The target was an ESAT-6-like protein from Microbacteriaceae.

Target sequence: MTLRFDPQRHAETIAALRRVIAGIQDQLDGLDREVTVLRGQWSGAAQAAYERTHREWADSIGRLHSALGDATGAAQHAGDRLTQTESDVTALWS

Starting antibody Fv, with its heavy (H:) and light (L:) chains each numbered sequentially: VH: QITLKESGPTLVKPTQTLTLTCTFSGFRLTTSIVAISWIRQPPGKALEWLASILGDDKKLYNPSLKSRLTVTKDTSKNQVVLTMTNMDPVDTATYYCARAQSGVFSYWGQGTLVTVSS VL: DIQMTQSPSSLSTSVGDRVTITCRASQDIFIDLAWYQQKPGKAPKLLIYDADYLQSGVASRFSGSGSGTDFTFTISSLQPEDVATYFCQQYFSYPLTFGQGTKLEIK

Modelled complex:
């Protein structure tokens, strides 16, 4: 595996990660809809306990999802700086 | 199934403060991945991004309007509130709230026209 | 701020024709570009993001291409329901900015 920065491959990787992150968000949206349906079918203490547990689980998945998003954004910004530096050097010597 | 709807006054006098509420459903606003954004469009003109609030409560403002804008959220009510001070006739526009991911707006409210006049 | 310039500002063509709209960014925005359709009195509808990725539920006659500063939006075969104004939008950096729009009409 080469360590050389490749702007095209970097951009393709960022796009792929964004799509994975979007897919996870679609699943979280779907899960939220399922909980809403269950809320309409249940009542009382069992509903309250289930909703609390579901919220805790969704928050945990959401934190992992956000961390992936933040890492993807950081990788994109790092790539932007590397691309700009390479272009600046080329312009100076061309 | 994901919906957003803007509510608030449709007529505001110059110098008054505009308060708009975005009520949304079909998702939770709890992480840094999803934001609610406010965008306006003056009649016949281009869209202008105003502000965003992320689920982790991070707030972003258009620098040209930052001194006039405040955005807040109440996740228990599925609401986001925009406040814009010192309204002027040039602020007449349709105001939208939208769900954003990475700055891309995939779900929009229907918009509300706000007219600023005496 | 990153300025987005669209060309042409308006376009009149026939049903079945290929339509091409361009968008140029004032600086390199990689692939961070979206295309929206807006019909009169309606909110914009997202068609394409990441320059070339079709949003779910959007017809396959819509496509996009480009990276860096020059981007192209294409309707492969114009349909009557495609009469609208089309906007590009960059999300590379804040403030988020939109193109001025291209009004598409049918002869």

All structures and binding outcomes here came from computation, not from experiment.

## Round 1: H:T31Y + L:D50E

The model suggested that H:T31Y + L:D50E left affinity for the target lower than before. The changes put a large aromatic ring in place of a small threonine in CDR-H1 and lengthened an acidic side chain in CDR-L2. Neither the starting design nor the variant could be placed reliably on the target, so contacts could not explain the loss or assign it to either change.

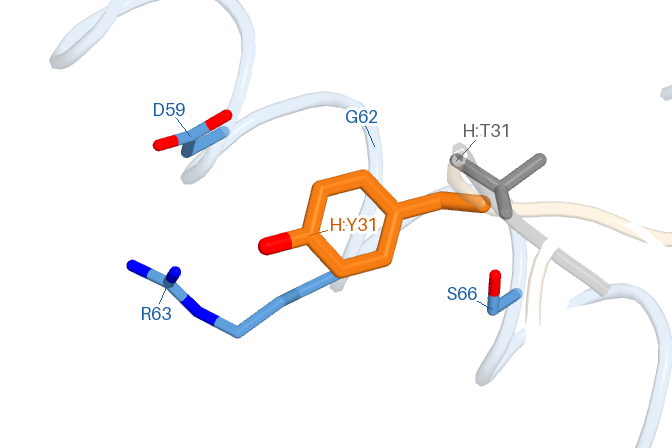
H:T31Y is shown with target D59, G62, R63 and S66, with the old side chain in gray, the new one in orange and target residues in blue. In every panel, a dashed line is a polar contact in that particular model; the text counts only contacts that most of the models share.

## Round 2: H:T31S

Following H:T31S, the target was predicted to be bound about as well as by the current lead, still the starting design. Serine kept the hydroxyl and dropped a methyl group, which apparently mattered little here. The binding geometry remained uncertain, and the change was not kept.

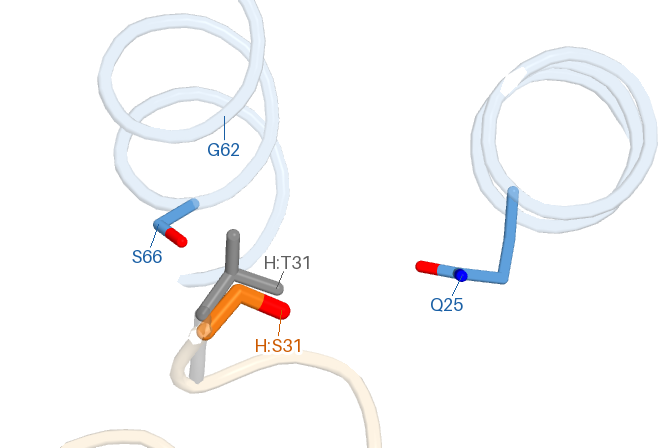
H:T31S is shown with target Q25, G62 and S66.

## Round 3: H:Q101R + L:F30Y

In the model, the H:Q101R + L:F30Y variant engaged the target less strongly than the current lead did. It added a positive charge to CDR-H3 and a hydroxyl to an aromatic ring in CDR-L1. Without a dependable complex before or after, the cause stayed open, and both changes were dropped.

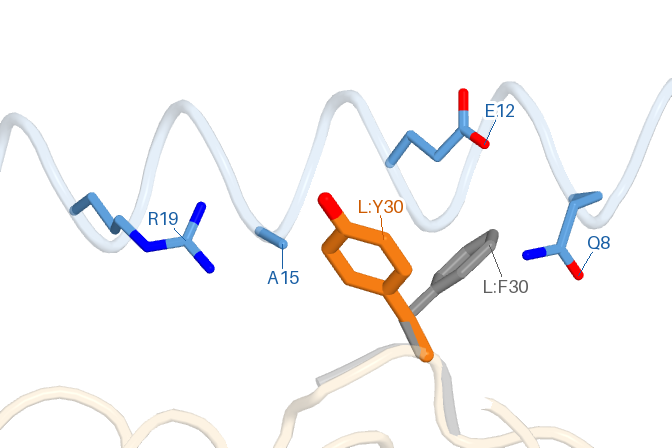
L:F30Y is shown with target Q8, E12, A15 and R19, with the earlier binder superimposed on the new pose.

## Round 4: H:S32R

In our computational screen, H:S32R was predicted to leave binding essentially unchanged. A long, positively charged side chain replaced a small polar one in CDR-H1, but neither version had a trustworthy placement from which to read contacts. The current lead kept its serine.

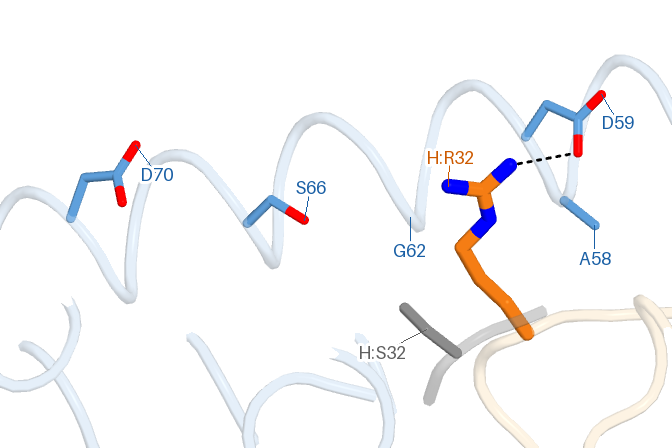
H:S32R is shown with target A58, D59, G62, S66 and D70.

## Round 5: H:S32N

The H:S32N variant was little different from the current lead in predicted binding. Whereas the serine's contacts were unresolved, the asparagine lay against target S66 and hydrogen-bonded to S66 and D70. These modelled bonds brought no clear advantage, and the change was not carried forward.

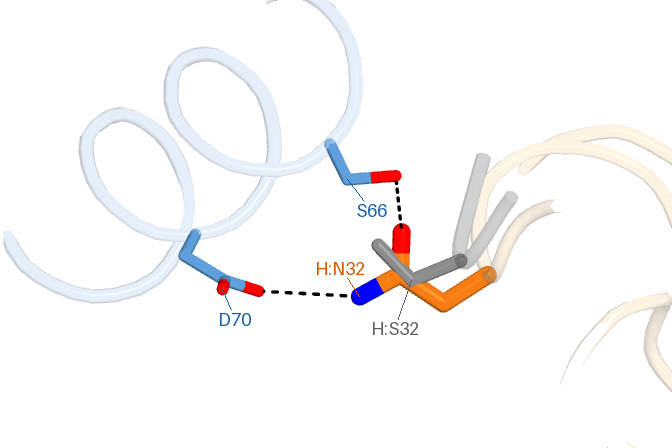
H:S32N is shown with target S66 and D70.

## Round 6: H:I33Y + H:V34Q

The H:I33Y + H:V34Q variant showed reduced computed binding to the target. Neighbouring branched, hydrophobic residues in CDR-H1 became larger and more polar. That may have disturbed packing or loop shape, but neither complex was modelled firmly enough to tell, and the pair was set aside.

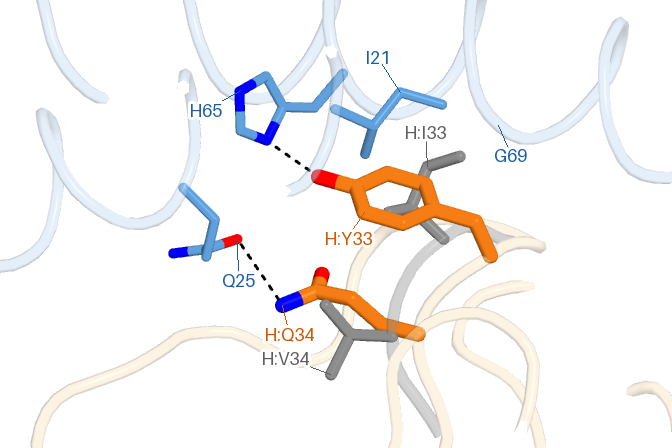
H:I33Y + H:V34Q is shown with target I21, Q25, H65 and G69, with the earlier binder superimposed on the new pose.

## Round 7: L:Y53R

Modelling suggested that L:Y53R lowered affinity for the target. The change traded a flat aromatic surface in CDR-L2 for a flexible, positively charged side chain. No reliable contacts were available to show whether the lost ring or the new charge mattered more, and the tyrosine stayed.

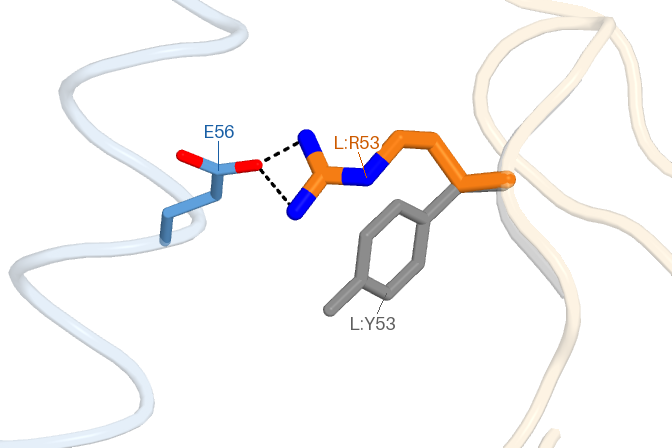
L:Y53R is shown with target E56, with the earlier binder overlaid on the new pose.

## Round 8: L:D50Q

After L:D50Q, the target was expected to be bound less well than by the current lead. Glutamine removed the negative charge and lengthened this CDR-L2 side chain. Since the change came alone, it suggested that aspartate's charge or short reach was useful, although the uncertain poses identified no partner. The starting design remained the current lead.

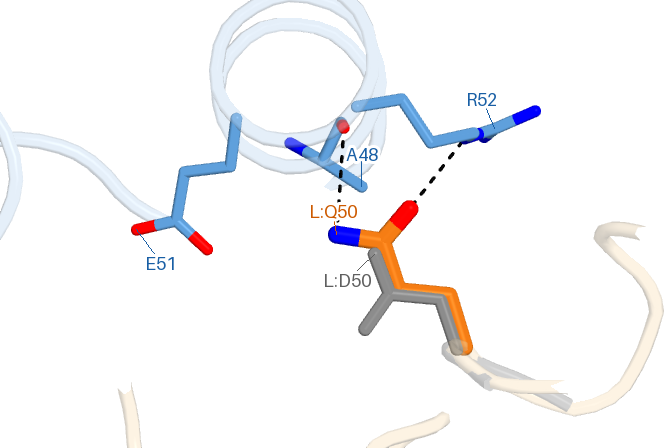
L:D50Q is shown with target A48, E51 and R52, with the earlier binder overlaid on the new pose.

## Round 9: H:S32P + L:F30L

As modelled, the H:S32P + L:F30L variant engaged the target far more strongly than the current lead did. Where the starting design had lacked a settled position, H:P32 now rested against target G62 and H65, and L:L30 against target A11.

Proline restricts the backbone and may have held CDR-H1 in a shape suited to the helix surface, where glycine allows a close approach. Leucine may have fitted beside the small alanine more easily than phenylalanine. This round could not divide the credit, and both changes were carried forward in the new lead.

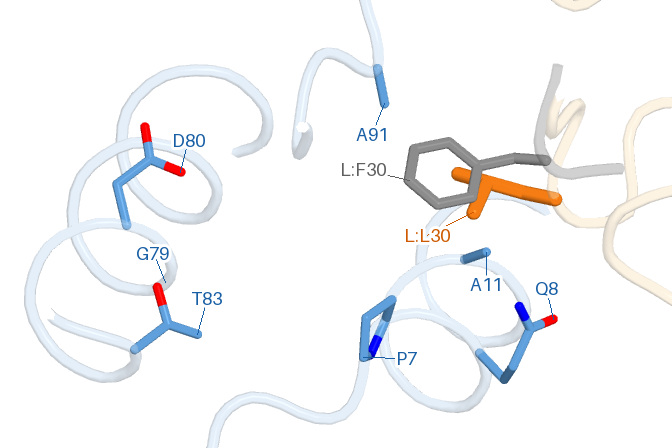
L:F30L is shown with target residues including P7, Q8 and A11.

## Round 10: H:P32N

Our screen predicted that H:P32N would weaken binding. Asparagine still touched target G62 and added hydrogen bonds to its backbone and to target S66, but it gave up proline's contact with target H65. The new bonds apparently did not repay the lost packing or rigidity. Since asparagine had roughly matched serine in round 5, proline probably supplied part of the gain in round 9, and it was retained.

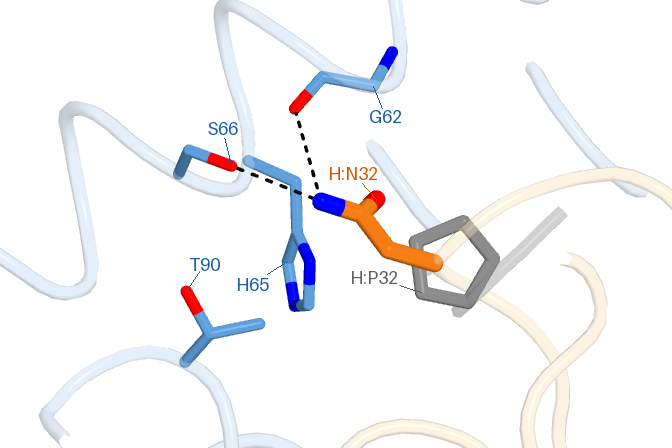
H:P32N is shown with target G62, H65, S66 and T90.

## Round 11: H:I33F

The H:I33F variant was a weaker predicted binder than the current lead. Isoleucine had nestled among target I21, Q25, I61 and H65, whereas phenylalanine kept only I21 and H65. Elsewhere, H:T31 gained contact with target I61, and H:Q101 lost its hydrogen bond to target D26. A compact branched side chain seemed to fit this patch better than a broad ring, so isoleucine stayed.

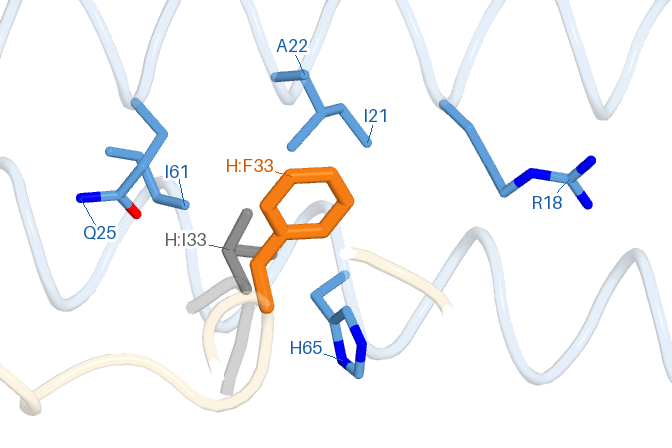
H:I33F is shown with target residues including I21, Q25, I61 and H65.

## Round 12: H:R28N

The H:R28N variant showed greatly reduced binding in the model. This CDR-H1 arginine had formed salt bridges with target D32 and E51 and lain against target H54. The shorter, neutral asparagine instead hydrogen-bonded to target D29 through its side chain and backbone, and the binder shifted on the target. Arginine's reach and charge probably anchored the pose, and the change was discarded.

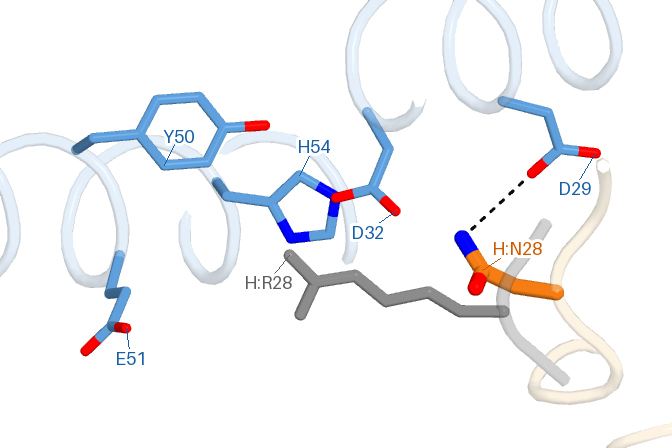
H:R28N is shown with target D29, D32, Y50, E51 and H54.

## Round 13: H:Q101N

The model suggested that H:Q101N left affinity about where it was. Glutamine had contacted target A22 and hydrogen-bonded to target D26, while the shorter asparagine only grazed them. H:T31 meanwhile picked up contact with target I61. Either the glutamine's contacts contributed little or the new packing offset their loss. The current lead was unchanged.

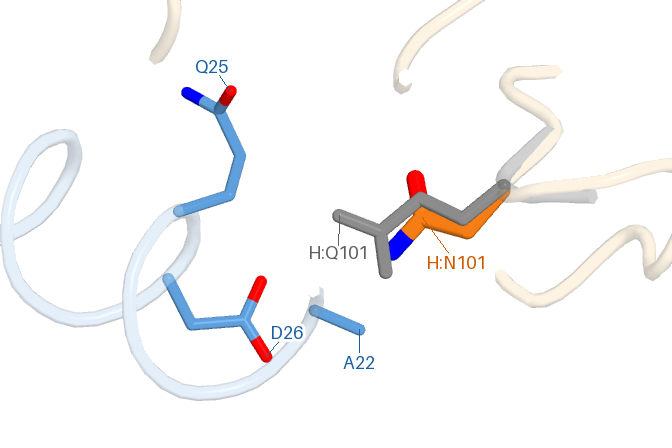
H:Q101N is shown with target A22, Q25 and D26.

## Round 14: H:G26D + H:Q101W

Following H:G26D + H:Q101W, the target was predicted to be bound less well than by the current lead. In CDR-H1, H:D26 preserved glycine's backbone hydrogen bond to target R33 and added packing there, but neighbouring H:F27 lost contact with target D29. H:W101 stayed against target A22 and reached target R18, while giving up the hydrogen bond to target D26. Losing glycine's flexibility or adding tryptophan's bulk could each have been costly, and neither change was kept.

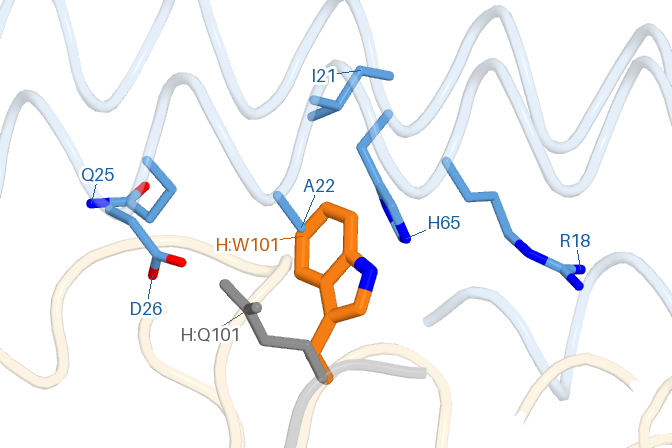
H:Q101W is shown with target residues including R18, A22 and D26.

## Round 15: H:S102Y

The H:S102Y variant was computed to engage the target more strongly than the current lead did. Serine in CDR-H3 had only brushed target R18. Tyrosine lay against target R18, I21 and H65 and hydrogen-bonded to H65, probably filling space that serine had left empty.

H:T31 also gained packing against target Q25 and I61, and H:Q101 gained a hydrogen bond to the backbone of target A22, suggesting a closer fit across both loops. The change was kept.

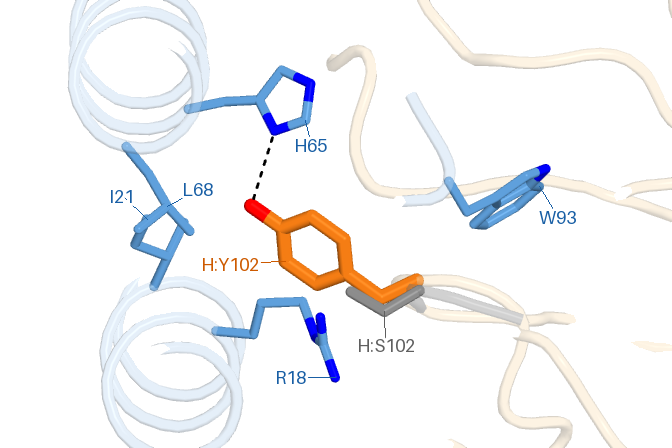
H:S102Y is shown with target R18, I21, H65, L68 and W93.

## The resulting design

The best design overall carried H:S32P + H:S102Y + L:F30L. Its predicted binding was far better than that of the starting design, and its interface was modelled with moderate confidence.

Its sequence was: VH: QITLKESGPTLVKPTQTLTLTCTFSGFRLTTPIVAISWIRQPPGKALEWLASILGDDKKLYNPSLKSRLTVTKDTSKNQVVLTMTNMDPVDTATYYCARAQYGVFSYWGQGTLVTVSS VL: DIQMTQSPSSLSTSVGDRVTITCRASQDILIDLAWYQQKPGKAPKLLIYDADYLQSGVASRFSGSGSGTDFTFTISSLQPEDVATYFCQQYFSYPLTFGQGTKLEIK

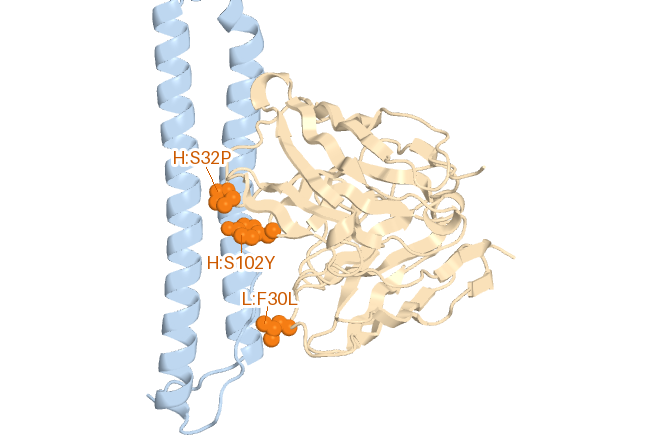
The whole complex is shown with the target in pale blue, the binder in pale orange and the side chains from H:S32P + H:S102Y + L:F30L as orange spheres.

## What this target wanted from a binder

The predictions favored a long, positive side chain at H:28, reaching target D32 and E51. Around target I21, G62 and H65 they favored close packing, with proline at H:32, branched isoleucine at H:33, and tyrosine at H:102 offering both a ring and a hydrogen bond. The best design also paired H:R99 with target D26 and D29, although that position was never varied.

On the light chain, the predictions favored aspartate at L:50 and tyrosine at L:53. In the best design, L:D50 formed salt bridges with target R18 and R19, and L:Y53 lay against R19. This basic patch may explain why removing the acid or adding an arginine was disfavored. L:L30 covered target A11, but its own contribution was never isolated.

Modest changes between similar polar residues were tolerated at H:31 and H:101. Bulky replacements there lowered predicted binding, though they were tried only alongside other changes. The predictions argued most clearly against shortening and neutralizing H:R28, and also against putting phenylalanine at H:33, making CDR-L2 more positive, or trading the packing of H:P32 for extra hydrogen bonds.